# A nanobody against a response regulator receiver domain

A surface that mixes carboxylates with exposed hydrocarbon poses a double problem: a binder must cover the nonpolar groups while compensating any acid it strips of water. This site, on a response regulator receiver domain-containing protein from Sphingobacteriaceae, was such a surface. All structures and binding outcomes described here were computed, with no affinity measurements behind them.

Target sequence: MKNSKKHKILVIEDDADVLATIESILTVKGFDVYTSSTGLDAMSLVEEKKPSLVITDIFLGDVDGRIICQSIKNNPQTSHIPIIIISGKPEIYNTIQHVGANDVVLKPFNHETLLQRVERQLCA

Starting nanobody: QLQLVESGGGLVQAGGSLRLSCTASGSYYTMGWFRQGPGKEREFVAYILASSGVQYYADSVKGRFTISRDNAKNTLYLQMNSLKSEDTAVYYCAAVEADPSRRTVWGKGTRVTVSS

In silico complex, binder last:
């Protein structure tokens, strides 16, 4: 059922080292990973690739990751896609419900924590 | 190579309207409008998805601004109504260049000044 094909995960992060780390963790576990370092390109990729999960940082240089979350959740074609926000700032928990994100993972994070959160969103 | 040219900026009184245009010289995935007010950081205004045509707006402009596209002219529009002094900014068009580049290309901007 949940393993009939590879899940596509879009990772949006402008910090190249963080992006490479997340991509590596997810690729090793067999996910099909797409990456973006900007918000505007990420929105193209959501439409084009139709990922099963989006992982986004808040600060992306061009667009706030919360706007990306709102955009995805306000579009009926993509509103079903779960979104994990990555943040270095704990206070983000207070605003998460306003944008419709499904989970928050604080930086720094270990590989197991990230994978557990990802699997929770994909499996329900 | 994608190039973007904005036009339509100018001086307008509060409560007035203005229409911005952005013409693209190539293939793109998503186009959007951003703005930078005096002493402020550049902020998102609106974008439109290339394939579906779905639109999204920043909360500060929702209900007053309308983004639209004429695919035949390869042109993006921003209709700005009920303008406020807070809308004074340089407005930038941005687009994601089609494969293989996928880089974000920015226009040079067009100035909008809202006088009270």
């Amino acid at each position: 059922m949940k393993n009939s094909k590879k899940h596509k995960i879009l990772v949006i992060e402008d910090d190249a080292d963080v992006l490479a780390t997340i991509e590596s963790i997810l690729t090793v576990k067999g996910f099909d990973v797409y990456t973006s370092s900007t918000g505007l390109d990420a929105m193209s990729l959501v439409e084009e690739k139709k990922p099963s999960l989006v992982i986004t940082d808040i600060f992306l240089g061009d667009v706030d990751g919360r706007i990306i979350c709102q955009s995805i959740k306000n579009n009926p074609q993509t509103s079903h896609i779960p979104i994990i926000i990555i943040s270095g700032k704990p206070e983000i928990y207070n605003t998460i419900q306003h944008v419709g994100a499904n989970d928050v993972v604080l930086k720094p994070f270990n590989h197991e924590t990230l994978l557990q959160r990802v699997e929770r969103q994909l499996c329900a | 190579q994608l190039q973007l040219v904005e036009s339509g900026g100018g001086l307008v009184q509060a409560g007035g309207s203005l229409r911005l245009s952005c013409t693209a010289s190539g293939s793109y995935y998503t186009m959007g409008w951003f703005r930078q007010g005096p002493g402020k950081e550049r902020e998102f205004v609106a974008y439109i998805l290339a394939s579906s045509g779905v639109q999204y707006y920043a909360d500060s402009v929702k209900g007053r601004f309308t983004i639209s596209r004429d695919n035949a002219k390869n042109t993006l529009y921003l209709q700005m109504n009920s303008l406020k002094s807070e809308d004074t900014a340089v407005y930038y068009c941005a687009a994601v260049e089609a494969d293989p580049s996928r880089r974000t290309v920015w226009g040079k901007g067009t100035r909008v000044t809202v006088s009270s």

Numbering is sequential along each chain and follows no antibody scheme. Residues belong to the binder unless labelled as the target's.

In the starting design, the first lead, Phe44, Tyr47 and Tyr56 covered a patch including target Leu40, Met43 and Ile67. Ser52 hydrogen-bonded to target Glu47, and Arg102 paired with target Asp41 and Glu48.

## The surface around target Asp41

The mutation p.Val96Lys replaced a valine resting on target Leu40 and Asp41. The mutant was a poorer predicted binder and could not be placed reliably. Despite the nearby acid, a long, charged chain probably suited the leucine less well than compact valine.

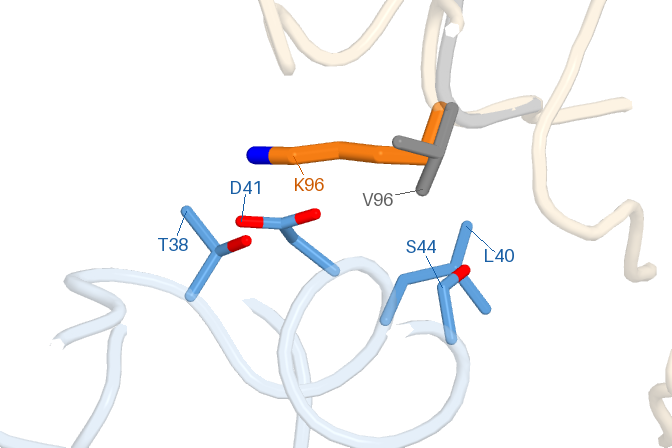
Overlay of p.Val96Lys on the earlier pose, with the old side chain gray, the new one orange, and target Thr38, Leu40, Asp41 and Ser44 blue. These views use one predicted model apiece and draw its polar contacts as dashes; some don't hold up in repeat predictions, and the text doesn't count them.

Arg102 lay against target Leu45 and formed salt bridges with target Asp41 and Glu48. With p.Arg102Gln, computed binding went down. No dependable pose emerged, but neutral glutamine could not have supplied those ion pairs.

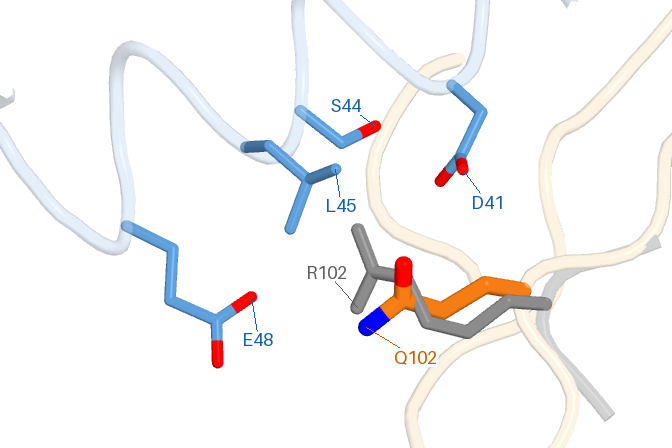
Overlay of p.Arg102Gln on the earlier pose, near target Asp41 and Glu48.

Exchanging the same bridging arginine for hydrocarbon, p.Arg102Leu, was predicted to weaken binding and left the pose uncertain. Since neither neutral replacement sufficed, the charge probably mattered.

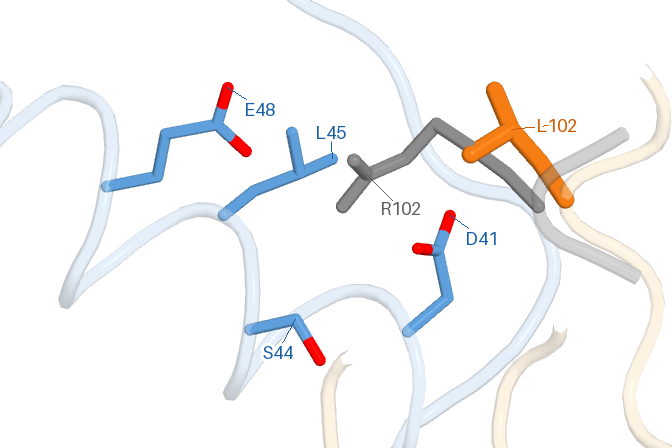
Overlay of p.Arg102Leu on the earlier pose, near target Asp41, Leu45 and Glu48.

## The patch around target Met43 and Ile67

In p.Tyr56His/p.Asp99Lys, the tyrosine had covered target Ile67, Gln70 and Ser71, hydrogen-bonding to the glutamine, while the aspartate had no regular partner. The pair came out behind in the prediction, without a trustworthy pose. Histidine may have covered too little surface, though its effect was not isolated.

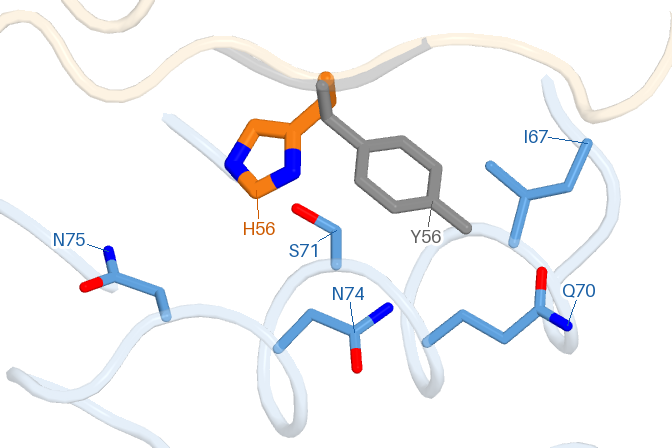
Overlay of p.Tyr56His on the earlier pose, near target Ile67, Gln70 and Ser71.

The mutant p.Leu49Tyr/p.Thr104Ala changed a leucine lying on target Met43 and Glu47 and a threonine grazing target Thr38 and Leu40. The modelled interface deteriorated, and its geometry became unclear. Crowding by the ring was one possible cause; the starting design remained the current lead.

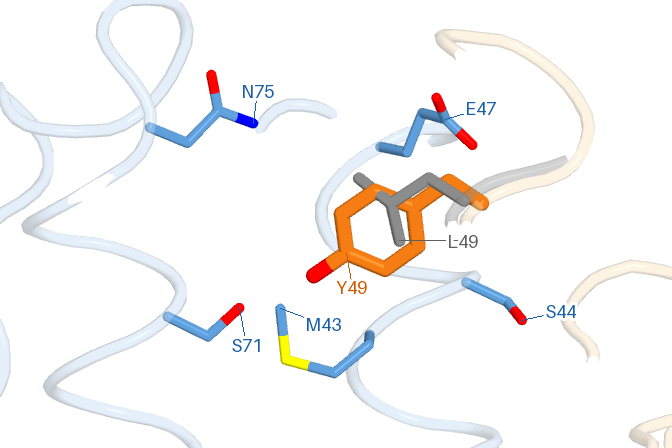
Overlay of p.Leu49Tyr on the earlier pose, near target Met43 and Glu47.

## Target Ser44 and the periphery

Tyr29 only brushed target Ser44 and Glu48. With p.Tyr29Thr, computed binding went up, and this mutant became the current lead. Both Thr29 and Arg102 now hydrogen-bonded to target Ser44, although Ser51 and the Ser52 backbone released target Glu47. The shorter side chain apparently placed its hydroxyl more usefully.

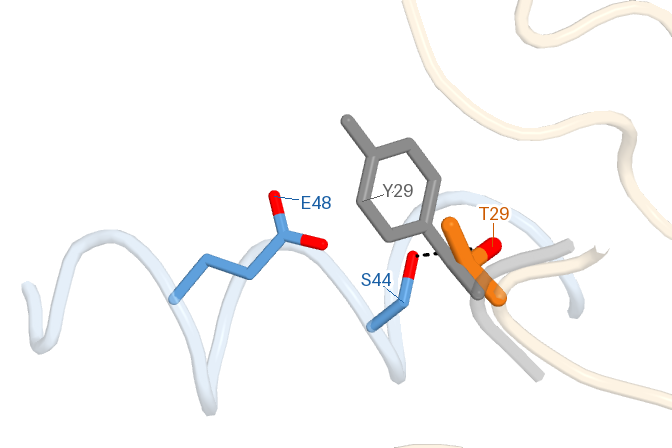
The p.Tyr29Thr site beside target Ser44 and Glu48.

Next, p.Thr29Val/p.Arg102Tyr altered both of those partners of target Ser44, including the salt-bridging arginine. It was a far poorer predicted binder, with no reliable placement. Loss of the threonine hydroxyl, the charge or both could have been responsible.

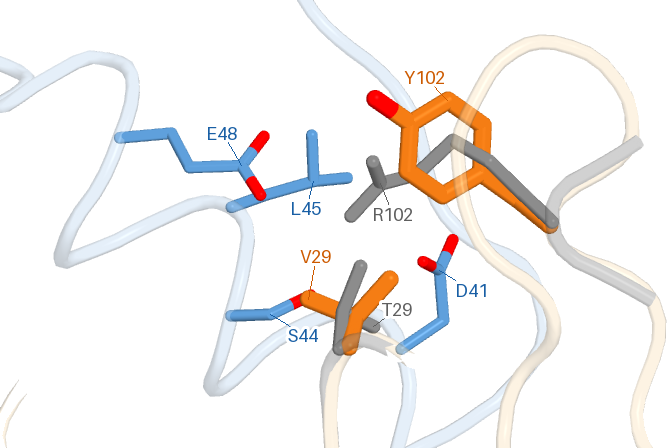
Overlay of p.Thr29Val/p.Arg102Tyr on the earlier pose, near target Asp41, Ser44 and Glu48.

Neither residue replaced in p.Gln55Thr/p.Ser101Thr had touched the target consistently. The mutant came out ahead in the prediction, and both mutations were carried forward. The threonines made no lasting contact either, so the contacts left the gain unexplained.

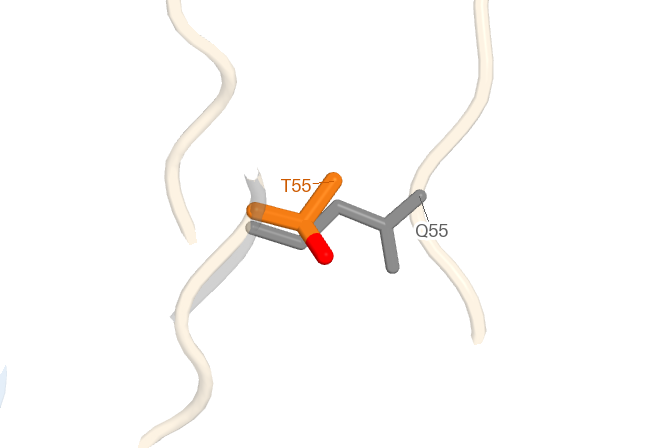
The p.Gln55Thr site, with no target residue near enough to draw.

The mutation p.Asp99Ser removed a negative charge close to target Glu48. Computed binding was essentially unchanged, and Asp99 stayed. Ser99 found no partner, while Arg102 traded its bonds with target Ser44 and Glu48 for one to the backbone of target Thr35, perhaps cancelling any relief from repulsion.

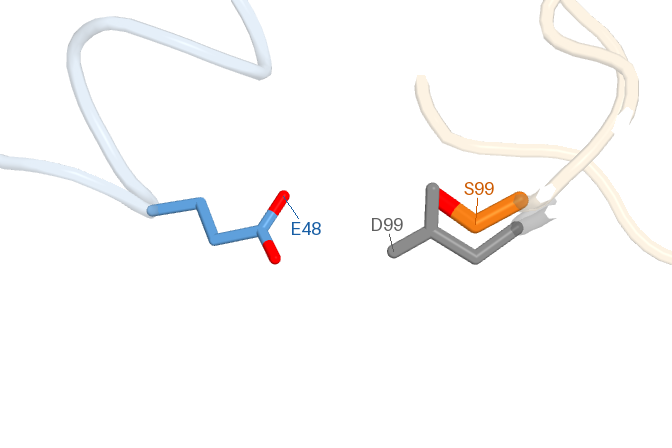
The p.Asp99Ser site beside target Glu48.

## The rim from target Ser44 to Glu47

Before p.Leu49Arg/p.Val54Gly, the leucine rested on target Met43, Ser44 and Glu47, and the valine skimmed target Asn75. The modelled interface deteriorated sharply, leaving no credible pose. Charge at a packing position or a looser backbone could each have contributed.

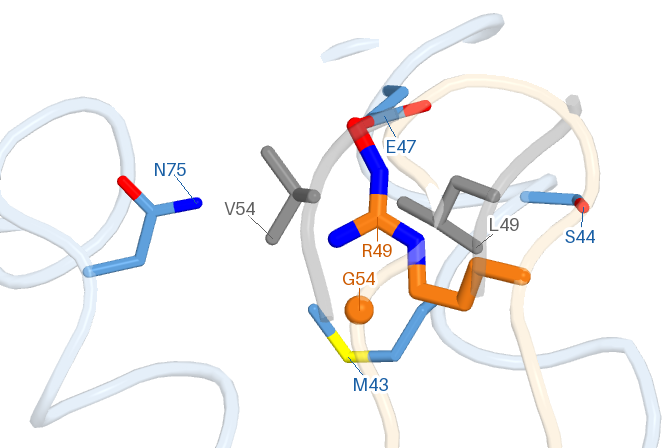
The p.Leu49Arg/p.Val54Gly sites with target Met43, Ser44, Glu47 and Asn75.

In p.Thr29Ile/p.Thr101Pro, the first threonine had hydrogen-bonded to target Ser44 and the second lacked a steady partner. Computed binding fell steeply, and the placement was uncertain. Isoleucine offered no hydroxyl, and proline may also have distorted its loop.

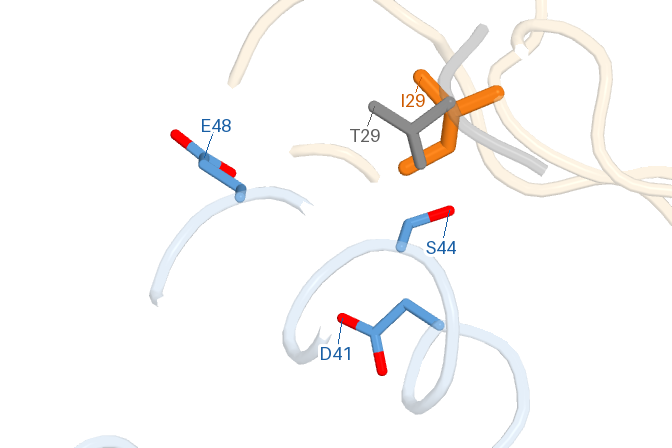
The p.Thr29Ile site with target Asp41, Ser44 and Glu48.

Thr30 sat against target Leu40 and hydrogen-bonded to its backbone, while Ser52 bonded to target Glu47. Changing both, p.Thr30Val/p.Ser52Asn, was predicted to weaken binding. Asn52 kept the glutamate bond, whereas Val30 touched target Leu40 and Ser44 without hydrogen bonding. The missing hydroxyl was a plausible cause, but the two effects were not separated.

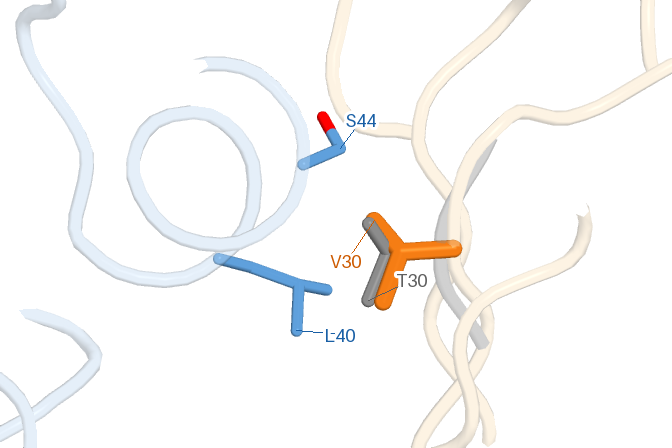
The p.Thr30Val site beside target Leu40 and Ser44.

The single mutation p.Ser52Gly deleted the side chain bonded to target Glu47. This mutant came out far behind in the prediction. Gly52 made no steady contact and Thr29 lost its bond to target Ser44, losses that apparently outweighed a new salt bridge from Arg42 to target Asp62.

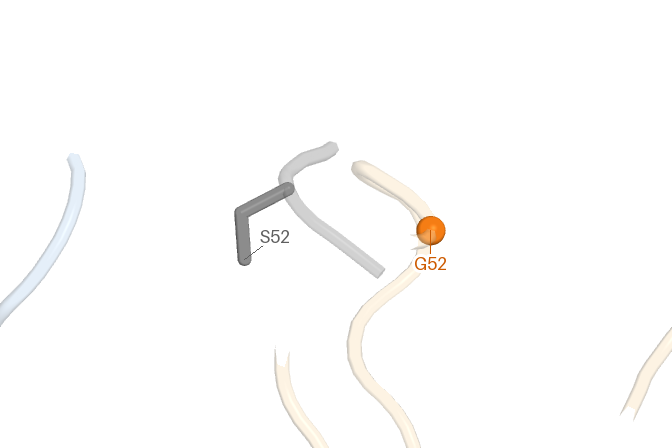
The p.Ser52Gly site, with the old binder laid onto the new pose and no target residue within drawing range.

On its own, p.Thr29Ile replaced the hydroxyl bonded to target Ser44 with hydrocarbon. Computed binding dropped markedly. Ile29 still touched that serine but could not bond to it, and Thr30 lost its bond to the backbone of target Leu40. This suggested that polar anchoring at position 29 also steadied its neighbour.

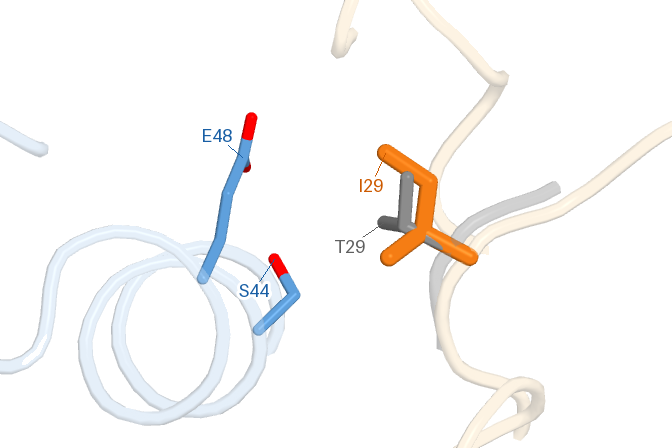
The p.Thr29Ile site beside target Ser44 and Glu48.

With p.Val54Asn, an amide replaced the valine that had scarcely reached target Asn75. The modelled interface improved, making this the current lead. Asn54 joined Ser52 in hydrogen bonding to target Glu47, probably satisfying the carboxylate more fully. Thr29 switched from target Ser44 to target Asp41, and Phe34 left target Asp62. Tyr56 moved from target Ile67 onto target Met43 and bonded to target Asn75.

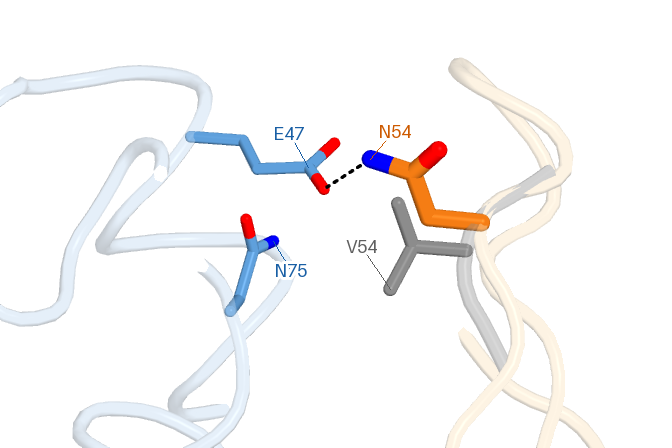
The p.Val54Asn site with target Glu47 and Asn75.

## Target Glu47 and the adjoining nonpolar surface

The pair p.Ser52Asn/p.Val96Ile enlarged both a donor to target Glu47 and the valine seated on target Thr38, Leu40 and Asp41. It was predicted to weaken binding greatly, and no convincing pose was found. Either position may have lacked room.

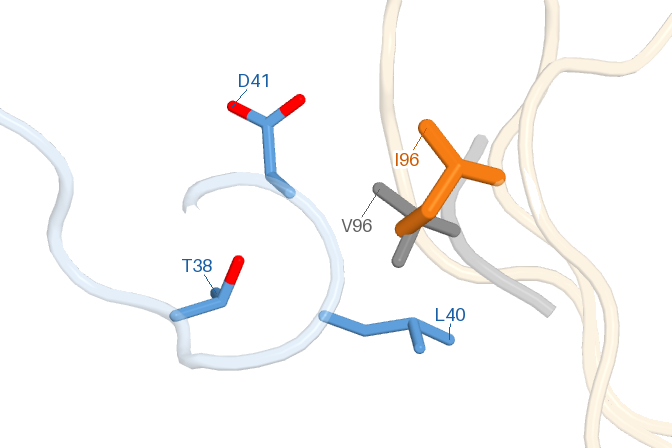
The p.Val96Ile site with target Thr38, Leu40 and Asp41.

In p.Ser52Lys, a cation replaced the serine bonded to target Glu47. Computed binding went far down. Lys52 merely grazed target Gln77, while Asn54 and Thr29 lost their bonds to the target's acids. Lysine was probably too long to engage the glutamate from this position, despite its complementary charge.

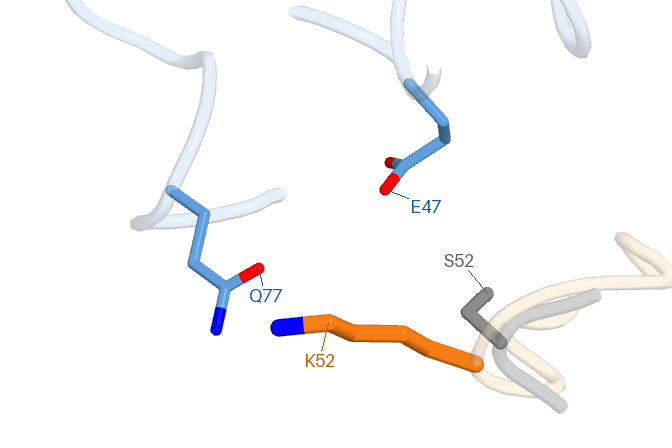
The p.Ser52Lys site with target Glu47 and Gln77.

An aromatic replacement for the same hydrogen-bonding serine, p.Ser52Tyr, gave a much poorer predicted binder. Tyr52 leaned on target Glu47 without bonding to it, and Thr104 lost a hydrogen bond to target Asp62. The ring presumably carried its hydroxyl beyond the useful position.

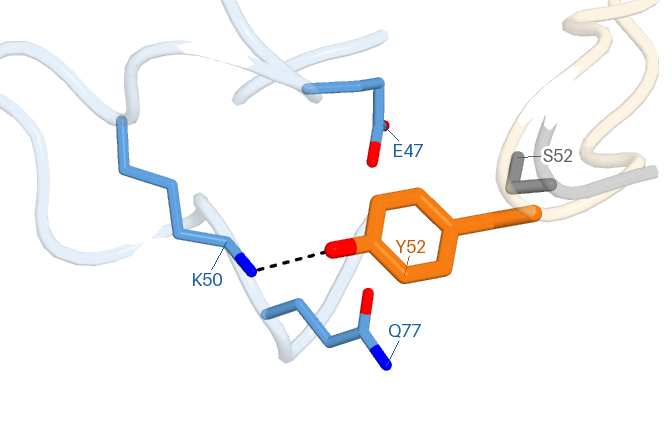
The p.Ser52Tyr site with target Glu47, Lys50 and Gln77.

The mutant p.Thr29Ser/p.Leu49Val trimmed the threonine bonded to target Asp41 and the leucine covering target Met43, Ser44 and Glu47. The modelled interface deteriorated severely. Val49 kept those neighbours, but Ser29 made only glancing contact with target Asp41 and Ser44. Target Leu40 also lost its bond from Thr30 and its cover from Tyr47. Threonine's methyl may have oriented its hydroxyl, or leucine's length may have set the spacing between the proteins.

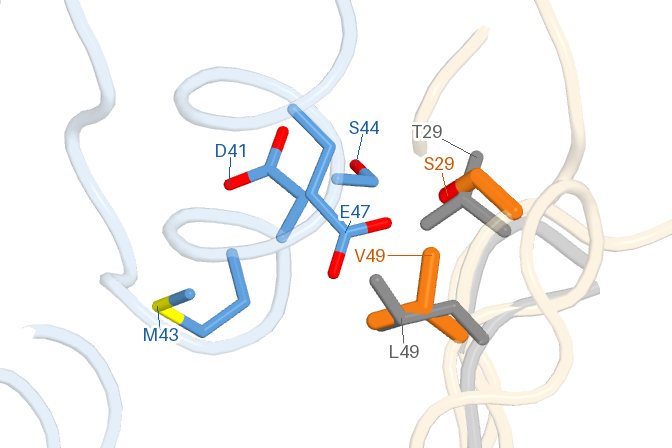
The p.Thr29Ser/p.Leu49Val sites with target Asp41, Met43, Ser44 and Glu47.

## The interface as a whole

The best design was p.Tyr29Thr/p.Val54Asn/p.Gln55Thr/p.Ser101Thr, a far better predicted binder than the start, with a confidently modelled interface.

Final sequence: QLQLVESGGGLVQAGGSLRLSCTASGSYTTMGWFRQGPGKEREFVAYILASSGNTYYADSVKGRFTISRDNAKNTLYLQMNSLKSEDTAVYYCAAVEADPTRRTVWGKGTRVTVSS

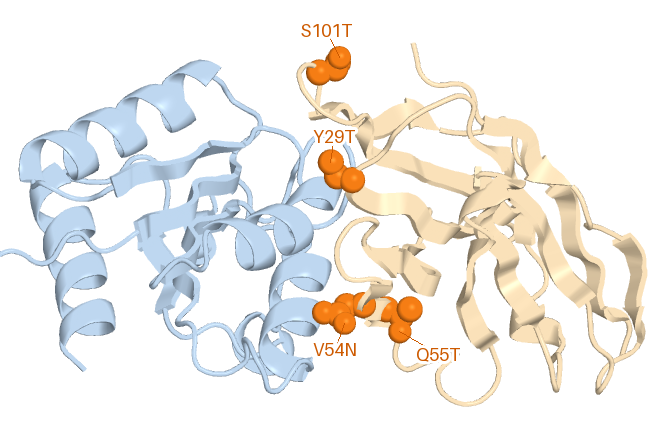
The final complex, with the target pale blue, the binder pale orange and side chains differing from the start as orange spheres.

The predictions favored short, neutral hydrogen-bond donors along the acidic rim: Ser52 and Asn54 at target Glu47, and Thr29 at target Asp41 or Ser44. They also favored Arg102, bridging target Asp41 and Glu48. The nonpolar surface around target Leu40, Met43 and Ile67 was covered by aliphatic Leu49 and Val96 and aromatic Phe34, Phe44, Tyr47 and Tyr56. Thr30 bonded to the backbone of target Leu40, and Thr104 to target Asp62. Of these covering residues and the latter two threonines, only Val96 was varied alone.

The predictions disfavored neutral replacements for Arg102, hydrocarbon at position 29, and either glycine or a long side chain at position 52. Lysine at position 52 or 96 also lowered computed binding, suggesting that even on an acidic surface, positive charge helped only where the side chain fitted and could reach a carboxylate.